A minibinder against desulfoferrodoxin

We start with a 72-residue minibinder that lays two of its strands against strands of its target, desulfoferrodoxin, pairing backbone to backbone.

The target sequence: MANQFEIYKCELCGNVIEVLFAGSGGPLSCCGQPMKLMADKAIDGAKEKHVPVIEANGAGCKVKVGSAPHVMEETHWIEWIEIATADGKRYKKFLKPGDAPEADFCIPVDKVVSAREYCNLHGLWKA

The starting binder: RREMRLKIEPMKPGDRRALSILFRDRKFREPVEVEVEVDEDGRVRVEKQEGDARVIARLDKDGNLPIRVIRN

Backbone model:
């Protein structure tokens, strides 16, 4: 059963789904097979840094991916950065190859309870 | 054109599910949001305009939810 805010990927066509409201519906399939749940990762490996870093930015915040800038290339880039706030809202910024691997939000840091980012090759990462 | 075939298990009348779909097609860079609701007959049908794209989704008899996105 798919849960709210989970990210699923079709490994055949590459489409990605976020569950906004799960209802009582069952599992998701695409291209004749189950979609892959993209489990969030919270610990960086030795190479690329993916875990988002949340910083104050004036009255708002900035989220960088990661502690060292991630590549932003046509075949390998951060597709979006998001934050979740204590009142249950979520905010997303979609990025393109060539953008800096970061996003600004008009939300004070002390209101942010978590951040996520999605890499087209390396999946979902959380702080 | 992009078509995604979702299979949704049966839901009860009045049940809703909402999904945000990022199509890998380079013509669509932003996600398309789809809300589905089961009507009184146990059927699901969606047709809506999302920006410059038209989203069509209908439950077929095999339980698949094909989603078509058409852009001008």

The binder's first strand pairs with target Ser29, and its second runs along target Val16 to Phe21. Side chains from both meet at target Ile17. Every structure and effect here comes from computer prediction rather than measurement. Each variant is compared with the best binder so far, the parent sequence, and mutations are always in the binder.

We first change Ile21 to Arg and Glu33 to Arg. The old residues rest against target Ile17 and Leu20, respectively. Should this pair be adopted, the target is predicted to be held far more weakly. No reliable pose emerges. Arginine may suit these nonpolar surfaces poorly, but we cannot single out either mutation.

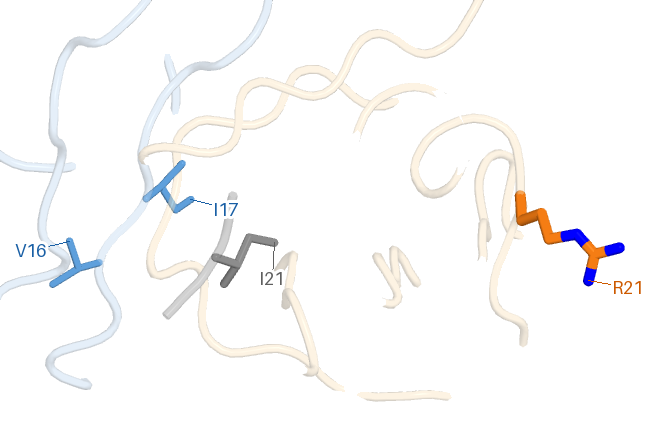
Ile21 to Arg, overlaid on the parent's pose, with the old side chain gray, the new one orange, and target Val16 and Ile17 blue. Dashes in these pictures mark polar contacts in a single prediction; the description keeps to bonds found in a majority of the models.

Next is Phe23 to Thr, in a loop that grazes target Asn15. In silico, this variant's affinity is on par with the parent sequence, so we keep phenylalanine. Threonine settles against Asn15, suggesting that the ring is dispensable.

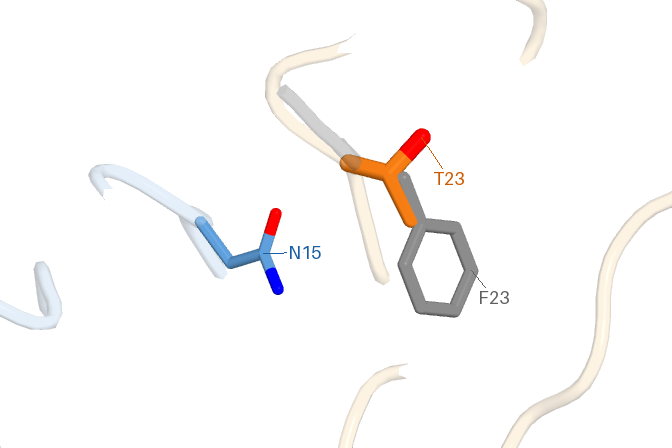
Phe23 to Thr beside target Asn15.

Now take Ser20 to Tyr with Arg24 to Pro. Ser20 pairs with the backbone of target Glu18 and touches Leu20. Arg24 hydrogen-bonds to target Gly14 and Asn15 and forms a salt bridge with Glu79. As a result of these mutations, much predicted affinity is lost. Tyrosine keeps the pairing and reaches target Lys92, while proline merely rests against Gly14 and Asn15. Proline has neither a charge nor a backbone NH, so the missing polar bonds are a plausible cause, though tyrosine may contribute.

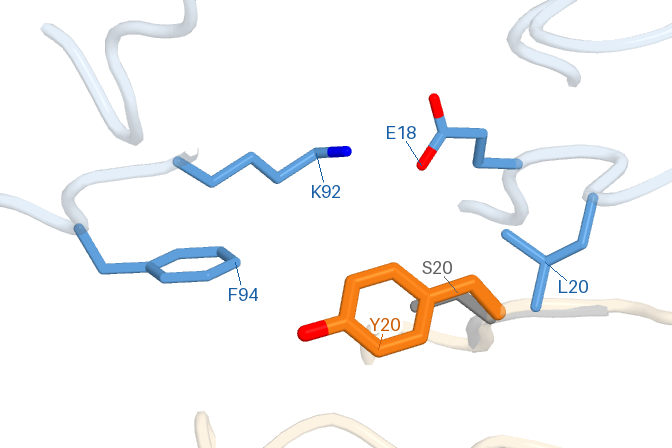
Ser20 to Tyr among target Glu18, Leu20, Lys92 and Phe94.

Arg29 to Gly alters a loop residue with no lasting target contact. Should it be adopted, we expect the target to be held about equally tightly, and arginine stays. Glycine makes no steady contact either, although binder Leu22 now meets target Trp80 and Phe94.

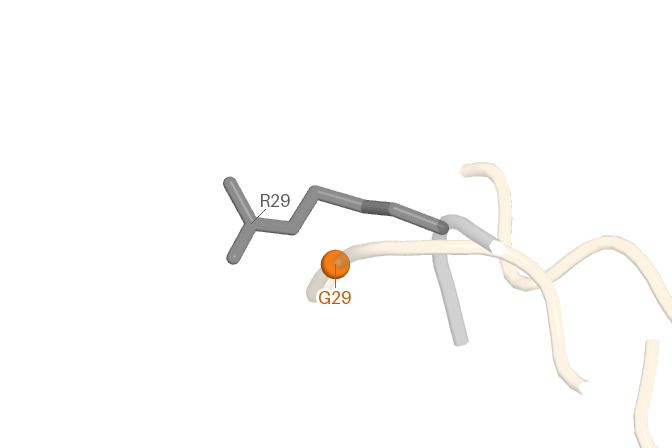
Arg29 to Gly, with the parent overlaid on the new pose and no target residue close enough to draw.

Val34 to Ile adds a carbon in the third strand, where valine has no consistent contact with the target. In silico, affinity improves, and this variant becomes the parent sequence. Isoleucine also stays off the target, but binder Asp15 gains contacts with target Ser24 and Gly25, and binder Lys7 adds a hydrogen bond to target Ser29. The effect may be indirect, perhaps through the binder's own packing.

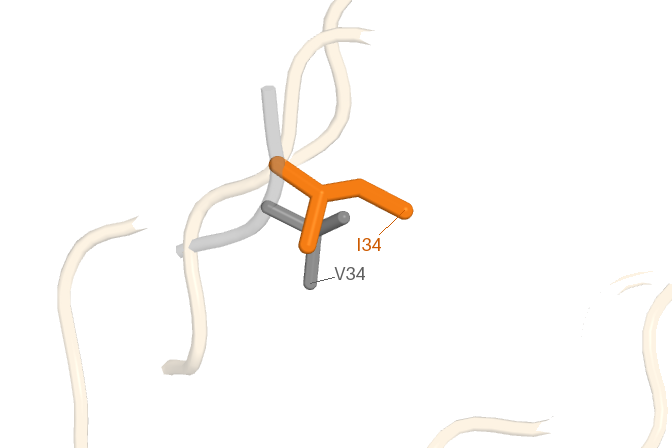
Val34 to Ile, with no target residue within drawing range.

Consider Ser20 to His with Ile21 to Tyr, where the second strand meets target Glu18, Leu20 and Ile17. The result is a large loss of predicted affinity, with no dependable pose to inspect. Two rings may crowd the paired strands, though their separate effects are unknown.

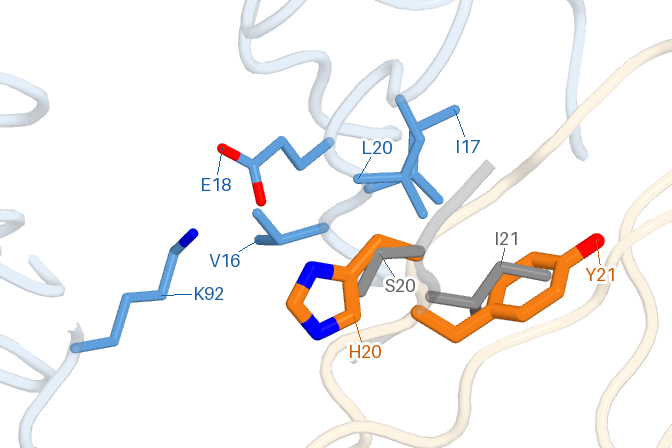
Ser20 to His and Ile21 to Tyr, with target Val16, Ile17, Glu18, Leu20 and Lys92.

On the first strand, we change Leu6 to Gln and Glu9 to Ile. Leu6 leans on target Ile17, while Glu9 skims target Gly26, Pro27 and Ser29. Should both be adopted, the modelled hold will be far weaker. The binder cannot be placed with confidence. A polar amide against Ile17 could be costly, but we cannot separate that from the change at position 9.

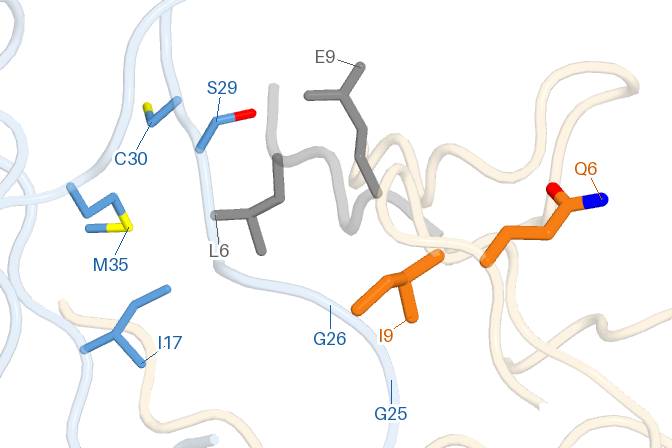
Leu6 to Gln and Glu9 to Ile, overlaid on the parent's pose near target Ile17, Gly26, Ser29 and Cys30.

Phe23 to Trp enlarges the ring that brushes target Asn15. Computed affinity declines relative to the parent sequence. Tryptophan still hardly reaches Asn15, and binder Met4 and Ile8 lose their packing against target Met35 and Leu28. Perhaps accommodating the larger ring shifts the first strand.

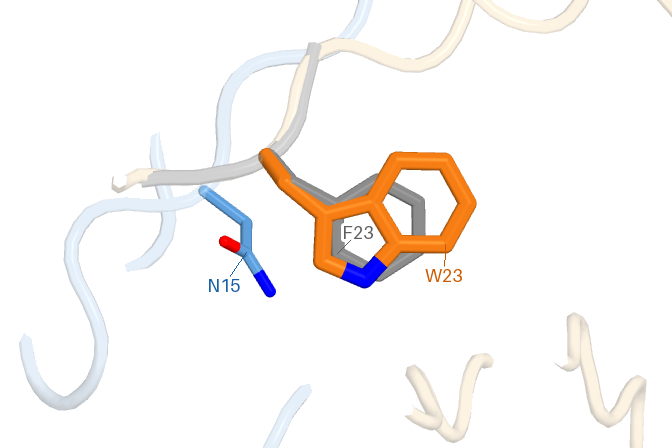
Phe23 to Trp next to target Asn15.

Now we pair Leu6 to Phe with Glu9 to Arg, again replacing the contact with target Ile17 and the light touch around Pro27. As a result, predicted affinity is neither clearly gained nor lost, and the parent sequence stands. Phenylalanine spans target Ile17, Leu28 and Cys30, and arginine pairs with the backbone of Pro27. Position 6 seems to have room for a larger hydrophobic group.

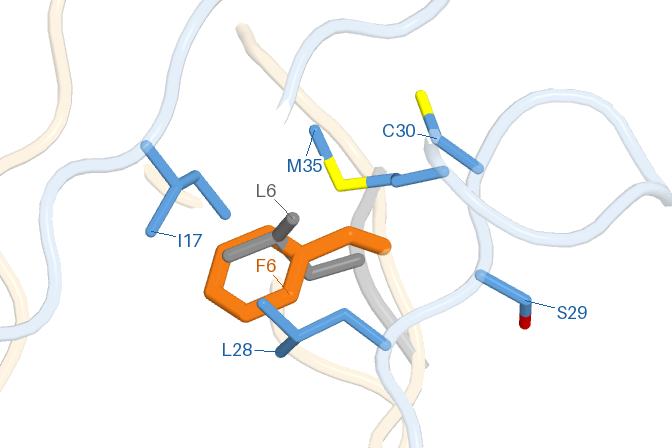
Leu6 to Phe among target Ile17, Leu28, Ser29, Cys30 and Met35.

Met4 to Ala shortens a side chain nestled among target Asn15, Ile17, Cys30 and Met35. Should it be adopted, the target is expected to be held more weakly. Alanine only brushes Asn15, so methionine's flexible length probably serves to cover this largely nonpolar patch.

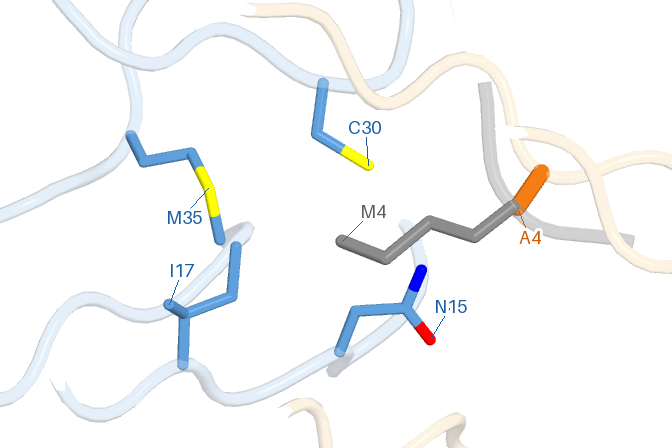
Met4 to Ala facing target Asn15, Ile17, Cys30 and Met35.

Next come Leu19 to Met and Arg29 to Val. In the current parent sequence, Leu19 contacts target Ile17, Val19 and Leu28, and Arg29 lies against target Lys96. In silico, affinity falls. Methionine retains only Ile17, and valine has no stable partner. Branched leucine may fill this surface better, though either mutation could be responsible.

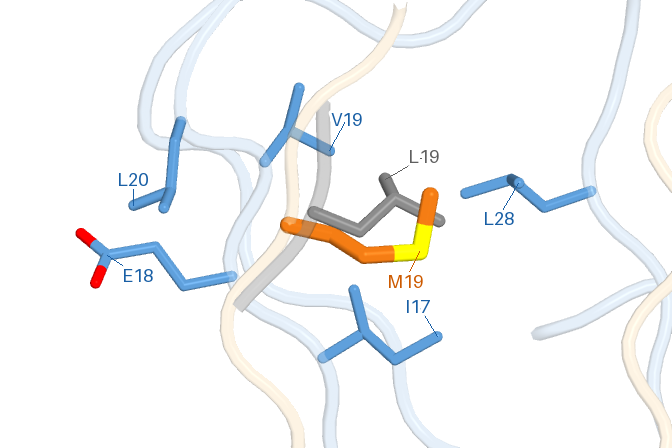
Leu19 to Met with target Ile17, Glu18, Val19, Leu20 and Leu28.

Ile8 to Tyr replaces a residue lying against target Gly26 and Leu28. As a result, predicted affinity is lost. Tyrosine keeps only Leu28, while binder Leu6 leaves target Ile17 and binder Lys7 and Pro10 each lose a hydrogen bond. The bulky ring may unsettle the strand.

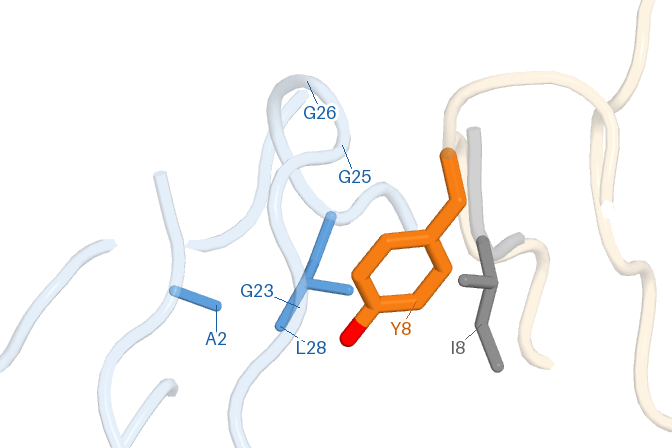
Ile8 to Tyr near target Gly25, Gly26 and Leu28, with the parent overlaid on the new pose.

Ile8 to Thr puts a smaller side chain at that same contact with target Gly26 and Leu28. Should it be adopted, the predicted hold will be about as tight, so isoleucine stays. Threonine also keeps only Leu28, which suggests that tyrosine's cost comes from bulk more than from losing Gly26.

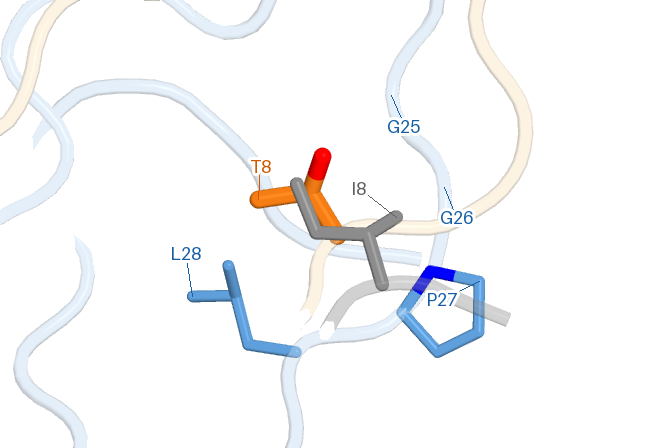
Ile8 to Thr beside target Gly25, Gly26, Pro27 and Leu28.

Arg17 to Gly removes a side chain that touches target Gly23 and hydrogen-bonds to the backbone of Ser24 and Gly26. Computed affinity is level with the parent sequence, which we retain. Glycine only skims target Phe21 and Ala22. Arginine's bonds may be worth little, or new contacts between binder Glu9 and target Pro27 may compensate.

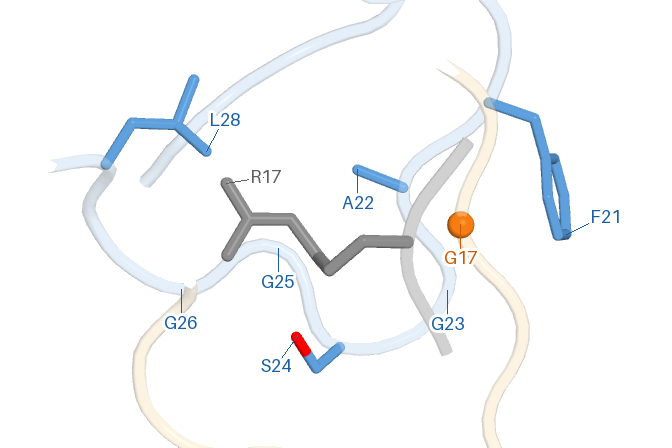
Arg17 to Gly along target Phe21 through Gly26.

Now take Pro10 to Asn with Arg17 to Glu. Pro10 makes a backbone hydrogen bond with target Gly26, in the stretch that Arg17 also contacts. As a result of the pair, predicted affinity is gained, and both mutations enter the parent sequence. Asn10 touches the target only lightly, Glu17 hydrogen-bonds to the backbone of target Ser24 and Gly25, and binder Glu9 pairs with target Gly26 and Pro27. A carboxylate may suit this glycine-rich loop's NH groups, and removing proline may free the strand to pair, but neither mutation alone can take the credit.

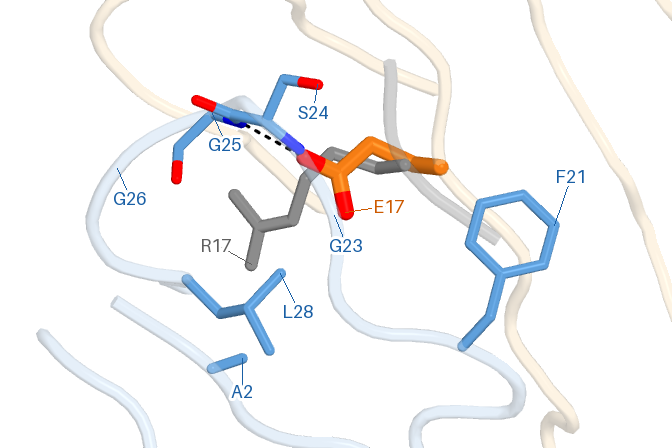
Arg17 to Glu near target Gly23, Ser24, Gly25 and Gly26.

Glu9 to Asp shortens the residue now paired with target Gly26 and Pro27. Should it be adopted, the modelled hold will be much the same, and glutamate stays. Aspartate preserves the backbone bonds and the packing against Pro27, so side-chain length seems to matter little.

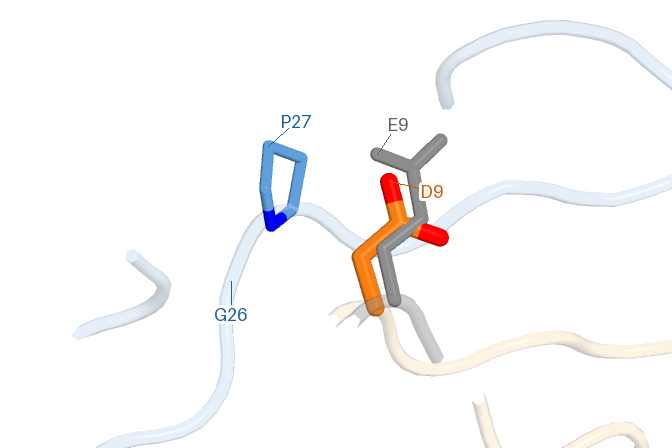
Glu9 to Asp opposite target Gly26 and Pro27.

We turn to Asp15 to Gln with Glu50 to Arg. Asp15 rests on target Ser24, and Glu50, in the fourth strand, has no regular target partner. In silico, affinity roughly matches the parent sequence, and neither mutation is kept. Glutamine still meets Ser24 and arginine finds no partner, suggesting that neither negative charge is essential.

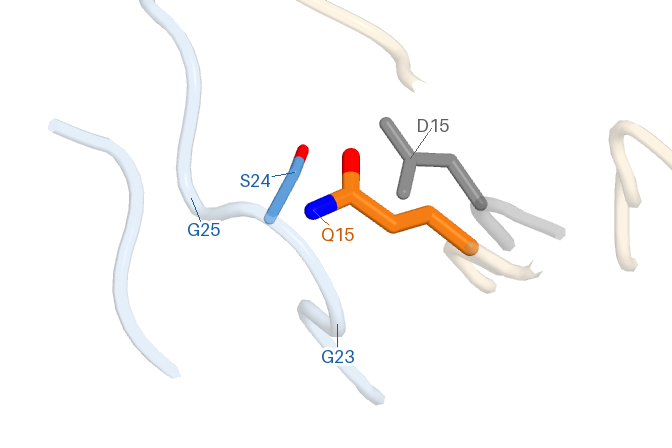
Asp15 to Gln beside target Gly23, Ser24 and Gly25.

The best design overall carries Val34 to Ile, Pro10 to Asn and Arg17 to Glu. It is predicted to bind far better than the start, with a confidently modelled interface.

Its sequence: RREMRLKIENMKPGDREALSILFRDRKFREPVEIEVEVDEDGRVRVEKQEGDARVIARLDKDGNLPIRVIRN

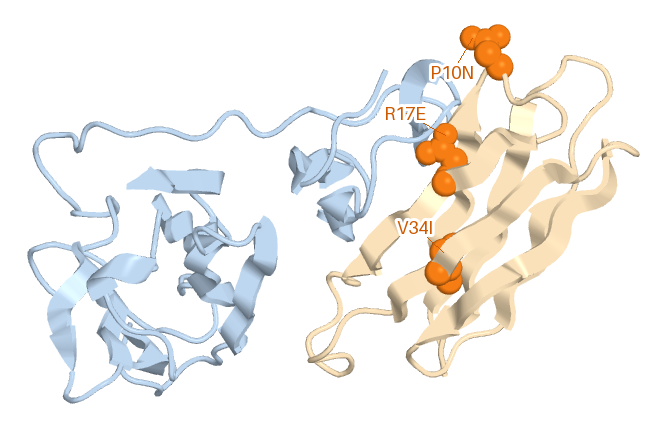
The final complex, with the target pale blue, the binder pale orange, and side chains that differ from the start as orange spheres.

So what does this target want? The predictions favor two binder strands paired with its backbone, with hydrophobic side chains gathered around target Ile17. That means methionine's reach at binder position 4 and, judging from paired mutations, leucine or phenylalanine at 6, leucine at 19 and isoleucine at 21. They also favor keeping binder Ser20 small and Arg24 bridged to target Glu79, with Asn10 and Glu17 together by the target's glycine-rich loop, and isoleucine at binder position 34.

Binder positions 9, 15 and 50 appear more forgiving. The predictions argue against alanine at 4, tyrosine at 8 and tryptophan at 23 and, with less certainty about each individual cause, against a polar residue at 6, rings at 20, charge or a large ring at 21, and proline at 24.